# Mutating a minibinder against a phage ABA sandwich protein

The target was a phage ABA sandwich domain-containing protein from Bacteroidota, possibly just one domain of it. All structures and changes in binding described here were predicted, not measured.

Target sequence: MTKEERLKLSREPIIWTGDLLDDCTAEWAGLMLRAEWMDEEYWWWAVYDMVNNEETVDSSNEYESIFIGAAAARAKAESVAGAYLAKILTT

Starting design, an 88-residue minibinder: GVSLKNLSIVKKLDKSRAGVEALRAFEKERLRAAREVVDRHGKSEEVREEIREFVKRELRAFYLENLGEASEEDVDRFADFILFILGL

Computed backbone of the complex, before any changes:
């Protein structure tokens, strides 16, 4: 997948699939975003670059805080994905 | 709520997708098992201490498998994080 193809795909909305109450993913512009329920209001999230050998972009493992609720975890993953892609497309 | 996750273990672990998801799986399974105990027996200091020792034992095994060593300080901090999530 080329940078131009990733840029075009990045203009599409991020669509989450799977179980939004338990374990869900989004494929967006060559990235894979994942959010998973852990316990109560505790959610885990991660972002991987599937174009670059599934390189880990970032995950909630790296932070002292936890994400309260499914929507917050997905929103954080989306923010991380957008920032990473913007950086890659300008280098 | 914001809780303090023990980042010391995270900094030492494999950052590949497999490593990142291995930590997630470890945390989720320990929370699931401990939640079952809480659901069955209720919350008490006795249950809290049983869960604390369970998590510490499992974490030592995880550290040894993935890092070749286990720090009691890191084990204690991670156990405290798990207890916090469980409301204990």

The binder laid its second helix across the target's strands. Along that helix, Arg17, Arg24, Lys28 and Arg35 formed salt bridges with acidic target residues, while Glu21 paired with the target's Arg34. Phe81 and Ile85, on the binder's fourth helix, rested on the target's Tyr42 and Ile66. The binder's N-terminal region ran past target residues Asn61 to Glu64.

Each variant was compared with its parent, the best design up to that point.

## 1. G1M + L23N

G1M + L23N was predicted to be strongly deleterious. The binder's position 1 made no steady target contact as either glycine or methionine. In helix 2, Asn23 lay against the target's Asn61 as leucine had, but the binder's Val10 lost hold of target Asn61 and Glu62. This variant alone could not divide the blame between the mutations.

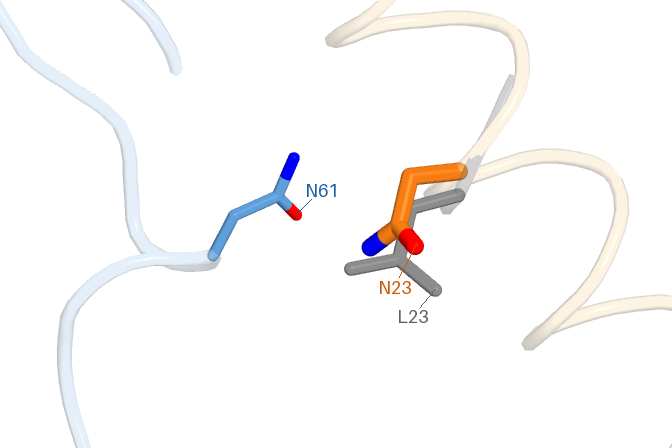
L23N beside the target's Asn61, with the old side chain in gray, the new one in orange and target residues in blue. Throughout, dashed lines are the polar contacts of just the one model drawn; the text goes by what most predictions agree on, which may be fewer bonds.

## 2. L23N

Alone, L23N was expected to hurt, though less than the pair. Asn23 only grazed the target's Asn61, and the binder's Leu4 and Leu7 came away from target Glu64. Leucine suits a helix better than asparagine does, so it may have been supporting the binder's shape. G1M apparently added to the earlier damage, for reasons the contacts did not reveal.

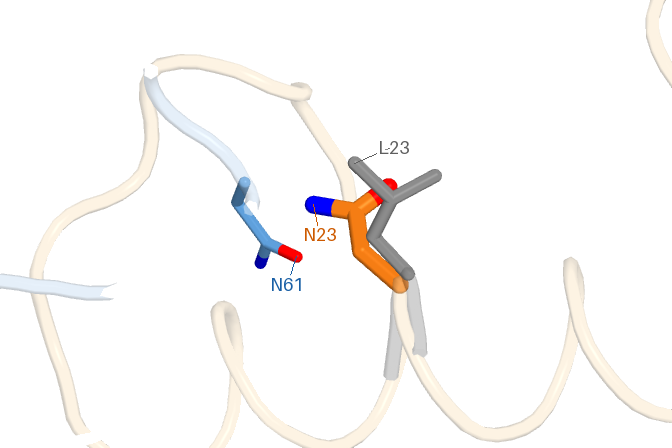
L23N and the target's Asn61.

## 3. F81M

The predicted effect of F81M was strongly negative. Phe81, in the binder's fourth helix, had sat against the target's Tyr42 and Ile66, whereas methionine made no lasting contact. Both side chains are hydrophobic, so this patch probably needed the broad, rigid shape of the ring.

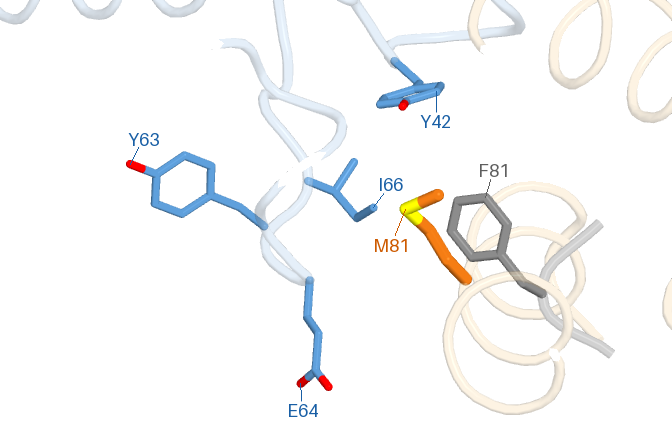
F81M with target residues Tyr42, Tyr63, Glu64 and Ile66.

## 4. V2A + R35H

V2A + R35H was predicted to be very harmful. The binder's position 2 stayed clear of the target either way. Arg35 in helix 2 had formed salt bridges with the target's Asp39 and Glu40; the shorter, mostly uncharged histidine reached only Asp39, with a hydrogen bond and some packing. Lost charge pairing was a plausible cause, although V2A could have contributed.

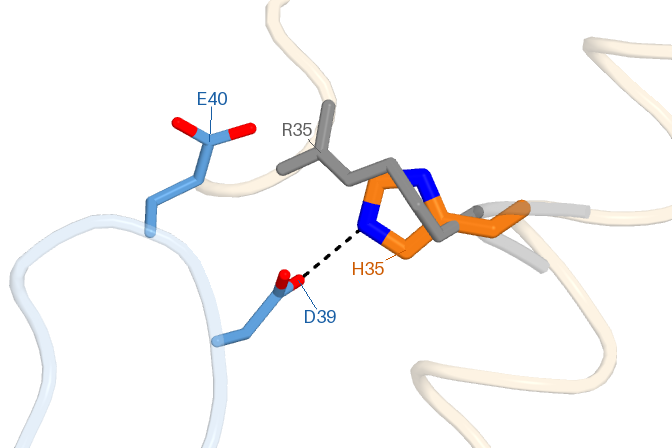
R35H with the target's Asp39 and Glu40.

## 5. D14Q + D39N

D14Q + D39N was predicted to be beneficial. The binder's loop residue Asp14 had made no steady contact, but Gln14 hydrogen-bonded to the target's Ser59, formed a backbone hydrogen bond with Thr56 and leaned on Glu62. Nearby, the binder's Lys5 gained a backbone-to-backbone bond with target Asn61. The binder's own position 39 remained out of contact.

Both mutations removed a negative charge, which may have eased repulsion from this acidic surface. Neither was tested alone, so they shared the credit. This variant became the parent.

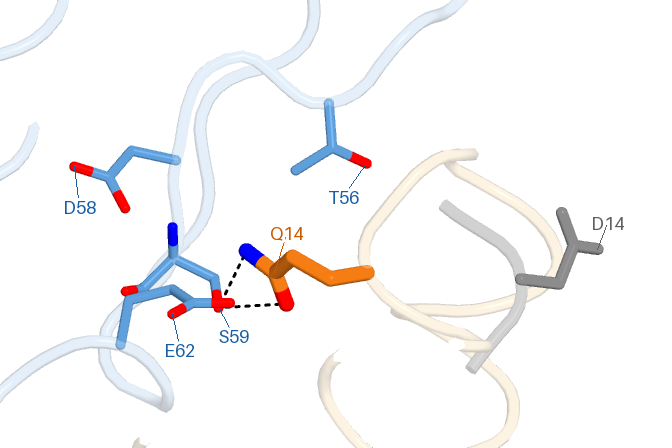
D14Q with the target's Thr56, Asp58, Ser59 and Glu62, the old binder laid onto the new pose.

## 6. K5V

K5V was predicted to be neutral. In the binder's N-terminal loop, valine gave up lysine's backbone bond to the target's Asn61, but still touched Glu62 and added Tyr63. The new packing may have offset the loss. The parent kept its lysine.

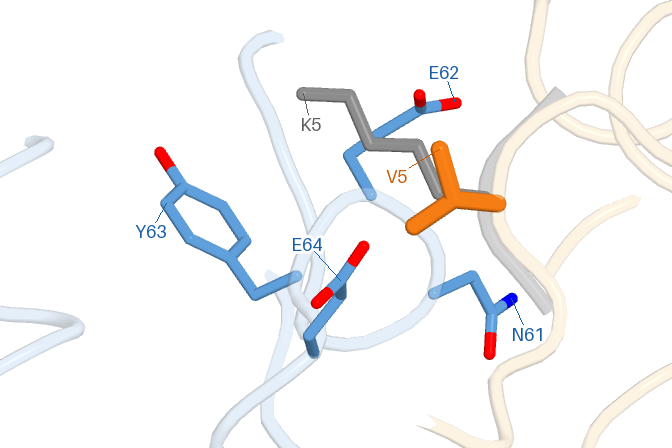
K5V with target residues Asn61, Glu62, Tyr63 and Glu64.

## 7. E29A

E29A was predicted to be harmless, with no clear gain, and was not kept. Position 29 in the binder's second helix had no steady target contact before or after, and alanine fits helices well. Evidently, removing a negative charge was not enough at every position.

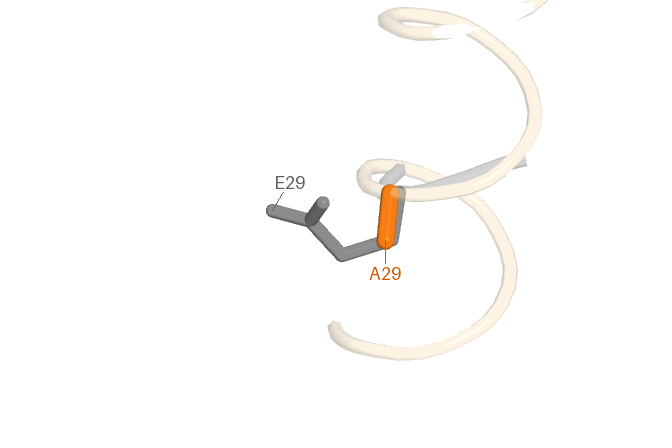
E29A, with no target residue close enough to be drawn.

## 8. R17Q + L86A

R17Q + L86A was expected to hurt badly. The binder's Arg17 had stretched across the target's Met32, Tyr48 and Glu54. Glutamine kept the Tyr48 contact and a backbone bond to Glu54, but lost the remaining packing. In helix 4, alanine gave up Leu86's faint contact with target Asp39, and neighboring Phe81 slipped off target Ile66. Either shortened side chain could have been responsible.

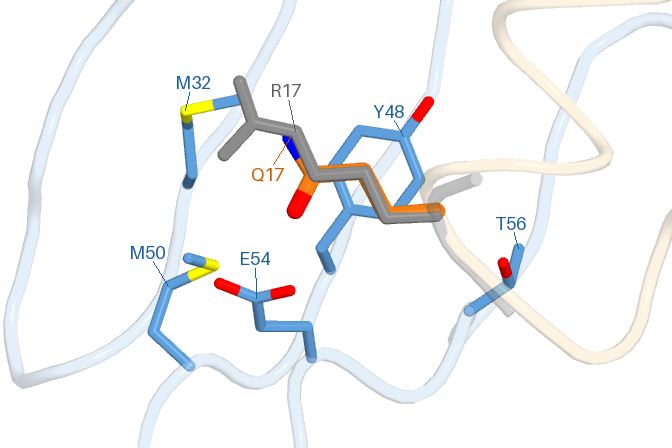
R17Q with the target's Met32, Tyr48, Met50, Glu54 and Thr56.

## 9. Q14N + L86F

For Q14N + L86F, the predicted effect was sharply negative. The binder's Asn14 kept the backbone bond to target Thr56, and hydrogen-bonded to Asn61 and Glu62 in place of Ser59. Phe86, like leucine, hardly reached target Asp39, but the adjacent binder residue Ile85 lost its contact there. The bulkier ring may have disturbed helix 4, though this pair could not establish that.

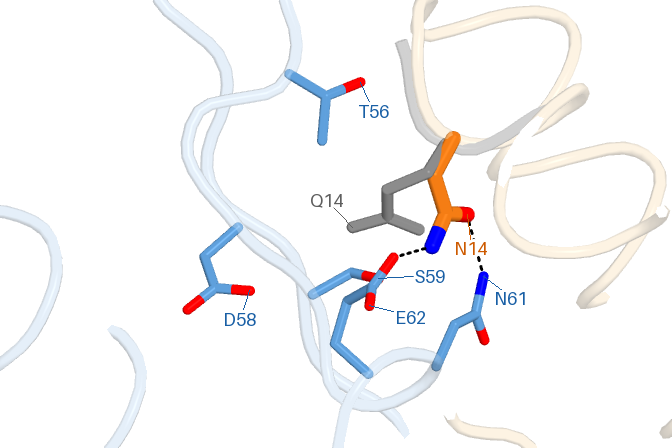
Q14N with the target's Thr56, Asp58, Ser59, Asn61 and Glu62.

## 10. R35N

R35N was predicted to be highly deleterious. The binder's Arg35 had formed a salt bridge with target Asp39 and lain against Glu40; asparagine offered only a hydrogen bond to Glu40. Together with the histidine variant, this suggested that the acidic pair favored a long, positively charged partner.

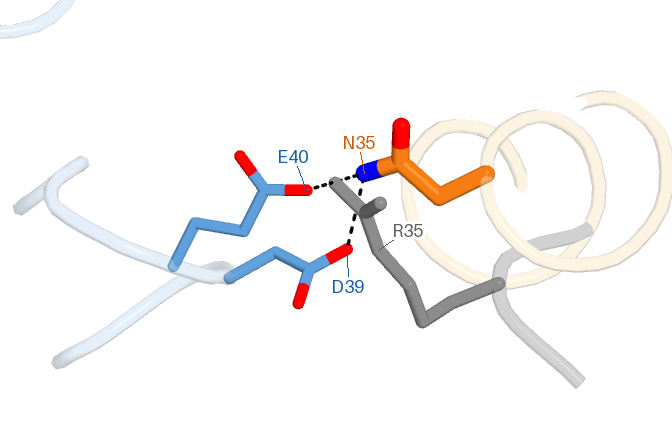
R35N with the target's Asp39 and Glu40.

## 11. S3R + K15H

S3R + K15H was expected to hurt considerably. The binder's Ser3 had hydrogen-bonded to the target's Glu64. Arginine settled against Tyr63 instead, forming no salt bridge despite the acids nearby. His15 only brushed target Glu55 and Thr56, losing the backbone bond that Lys15 had made with Thr56. Both binder loops lost an attachment, and their effects could not be separated.

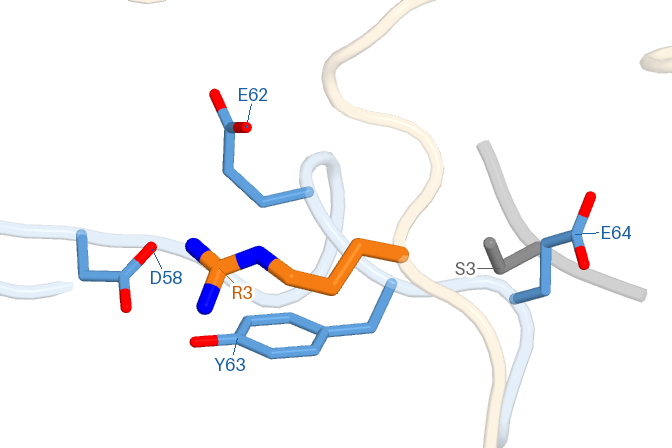
S3R with the target's Asp58, Glu62, Tyr63 and Glu64, the old binder laid onto the new pose.

## 12. F84H

F84H was predicted to be severely harmful. Phe84, in the binder's fourth helix, had packed against the target's Ile66 and Phe67, while histidine barely reached Ile66. A smaller, more polar ring seemed a poorer match for these hydrophobic partners in this parent. Farther off, the binder's Glu27 lost its hydrogen bond to target Asn61.

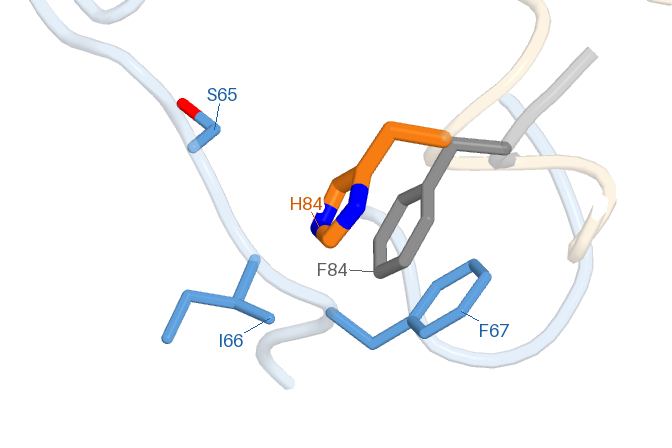
F84H with the target's Ser65, Ile66 and Phe67.

## 13. Q14N

By itself, Q14N was predicted to be neutral. The binder's shorter amide retained the bonds to target Thr56 and Ser59, and hydrogen-bonded to Glu62 where glutamine had packed against it. Either amide seemed to serve, which pointed to L86F, alone or in combination, as the trouble in variant 9. The parent kept Gln14.

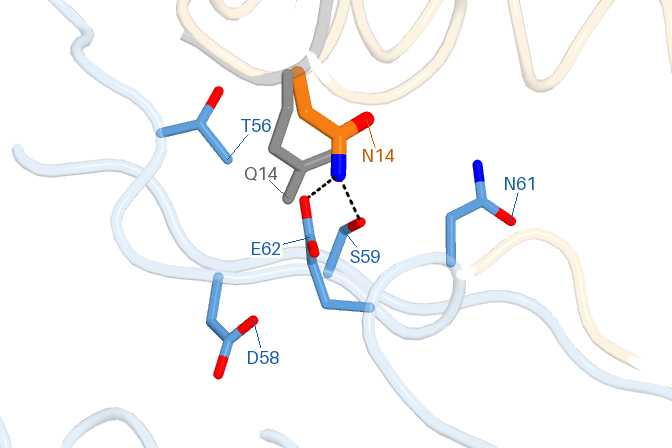
Q14N with the target's Thr56, Asp58, Ser59, Asn61 and Glu62.

## 14. S3A

The predicted effect of S3A was large and negative. Without serine's hydroxyl, the binder's position 3 lost both its hydrogen bond and its packing with target Glu64. The binder's Lys5 also let go of target Asn61 and Glu62. As arginine had missed Glu64 too, the small hydroxyl may have helped to position the N-terminal loop.

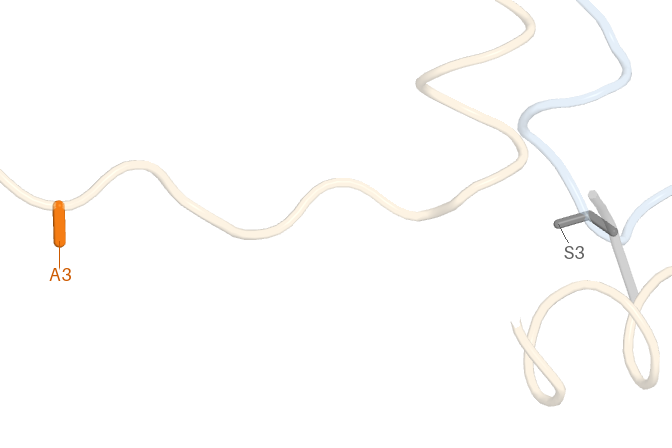
S3A, with the old binder laid onto the new pose and no target residue close enough to be drawn.

## 15. L23A

L23A was predicted to be strongly deleterious. The binder's Leu23 and Ala23 both just skimmed target Asn61, so direct contact did not explain the result. Elsewhere, the binder's Lys5 and Lys15 lost their backbone bonds to the target, and Leu4 moved onto target Glu62 and Glu64. Since alanine favors helices, the problem it shared with asparagine was more likely lost hydrophobic bulk supporting the binder's fold.

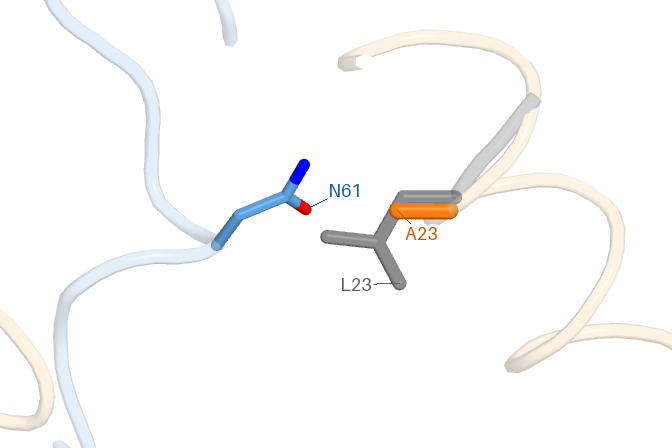
L23A and the target's Asn61.

## 16. K28E + F84Y

K28E + F84Y was expected to hurt greatly. No reliable pose emerged, so the new contacts were unknown. In the parent, the binder's Lys28 had paired with target Glu36, hydrogen-bonded to the backbone of Trp37 and touched Met38. A glutamate there would probably repel Glu36. Tyr84 added a hydroxyl to the ring that had faced target Ile66 and Phe67, and may also have played a part.

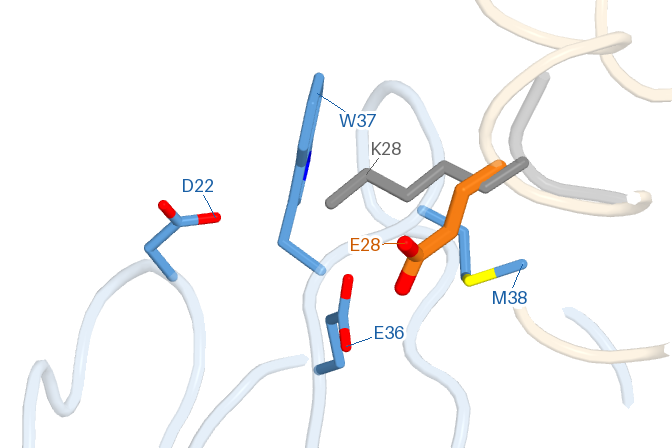
K28E with the target's Asp22, Glu36, Trp37 and Met38, the variant laid onto the earlier design's pose.

## 17. E27M + F84H

E27M + F84H was predicted to be neutral overall. In the binder's second helix, methionine kept Glu27's packing on target Met38 but dropped its hydrogen bonds to Tyr42 and Asn61. His84 rested on target Phe67, no longer on Ile66.

Given the large predicted cost of F84H alone, E27M appeared to compensate, perhaps by putting an uncharged side chain beside target Met38. The contacts offered no clear explanation, and neither mutation was kept.

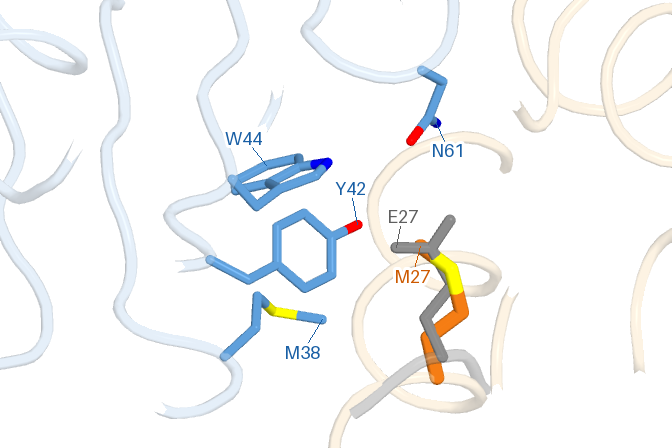
E27M with the target's Met38, Tyr42, Trp44 and Asn61.

## 18. V20T

V20T was expected to help. Val20, in the binder's second helix, had packed against the target's Trp44, Tyr48 and Thr56. Threonine gave up Trp44, kept the others and added a hydrogen bond to Thr56. It is nearly valine's shape, so it probably supplied a polar partner without much disturbing the fit. The binder's Lys5 also gained a salt bridge with target Glu64. The mutation was kept.

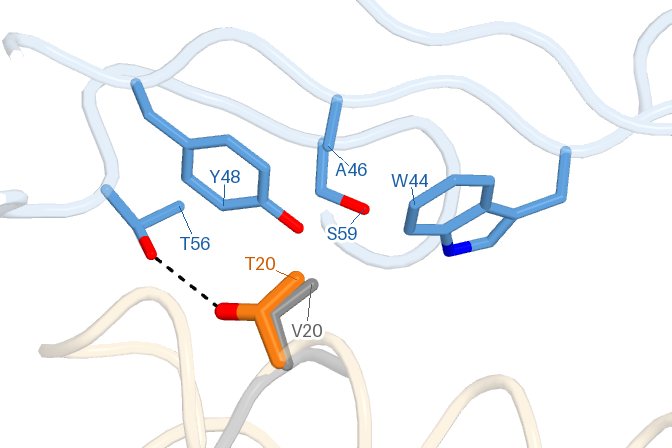
V20T with the target's Trp44, Ala46, Tyr48, Thr56 and Ser59.

## The final design

The best design carried D14Q + V20T + D39N. It was predicted to be far better than the starting binder, and its interface was modelled with confidence.

Final sequence: GVSLKNLSIVKKLQKSRAGTEALRAFEKERLRAAREVVNRHGKSEEVREEIREFVKRELRAFYLENLGEASEEDVDRFADFILFILGL

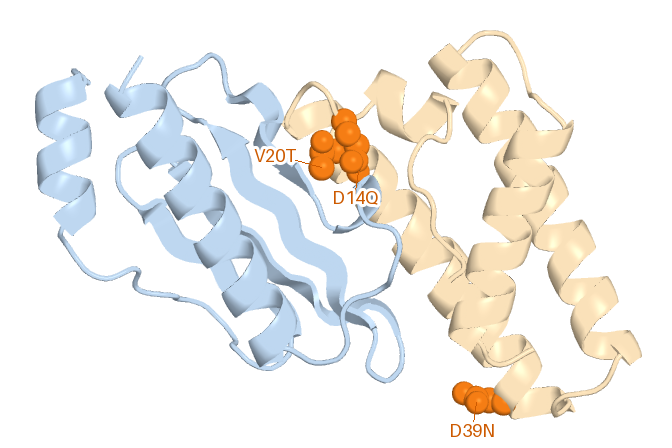
The final complex, with the target in pale blue, the binder in pale orange and the side chains that differ from the start as orange spheres.

## What this target wants

The predictions favored long, positive side chains along the binder's second helix, facing the target's acids. The evidence was clearest for Arg35, beside target Asp39 and Glu40. Arg17 and Lys28, facing target Glu54 and Glu36, were changed only in double mutants. Binder residues Glu21, Arg24, Leu31 and Ile85 also carried the interface but went untested.

Around the target's Thr56 to Glu64, the predictions favored uncharged hydrogen-bonding groups on the binder: serine at 3, glutamine or asparagine at 14, and threonine at 20. Against the target's Tyr42, Ile66 and Phe67, they favored phenylalanine at binder positions 81 and 84, with His84 tolerated only alongside Met27.

They argued against shortening and neutralizing the binder's basic side chains in helix 2, and probably against placing an acid opposite target Glu36. They also favored leaving the binder's Leu23, and probably Leu86, alone, even though both hardly touched the target.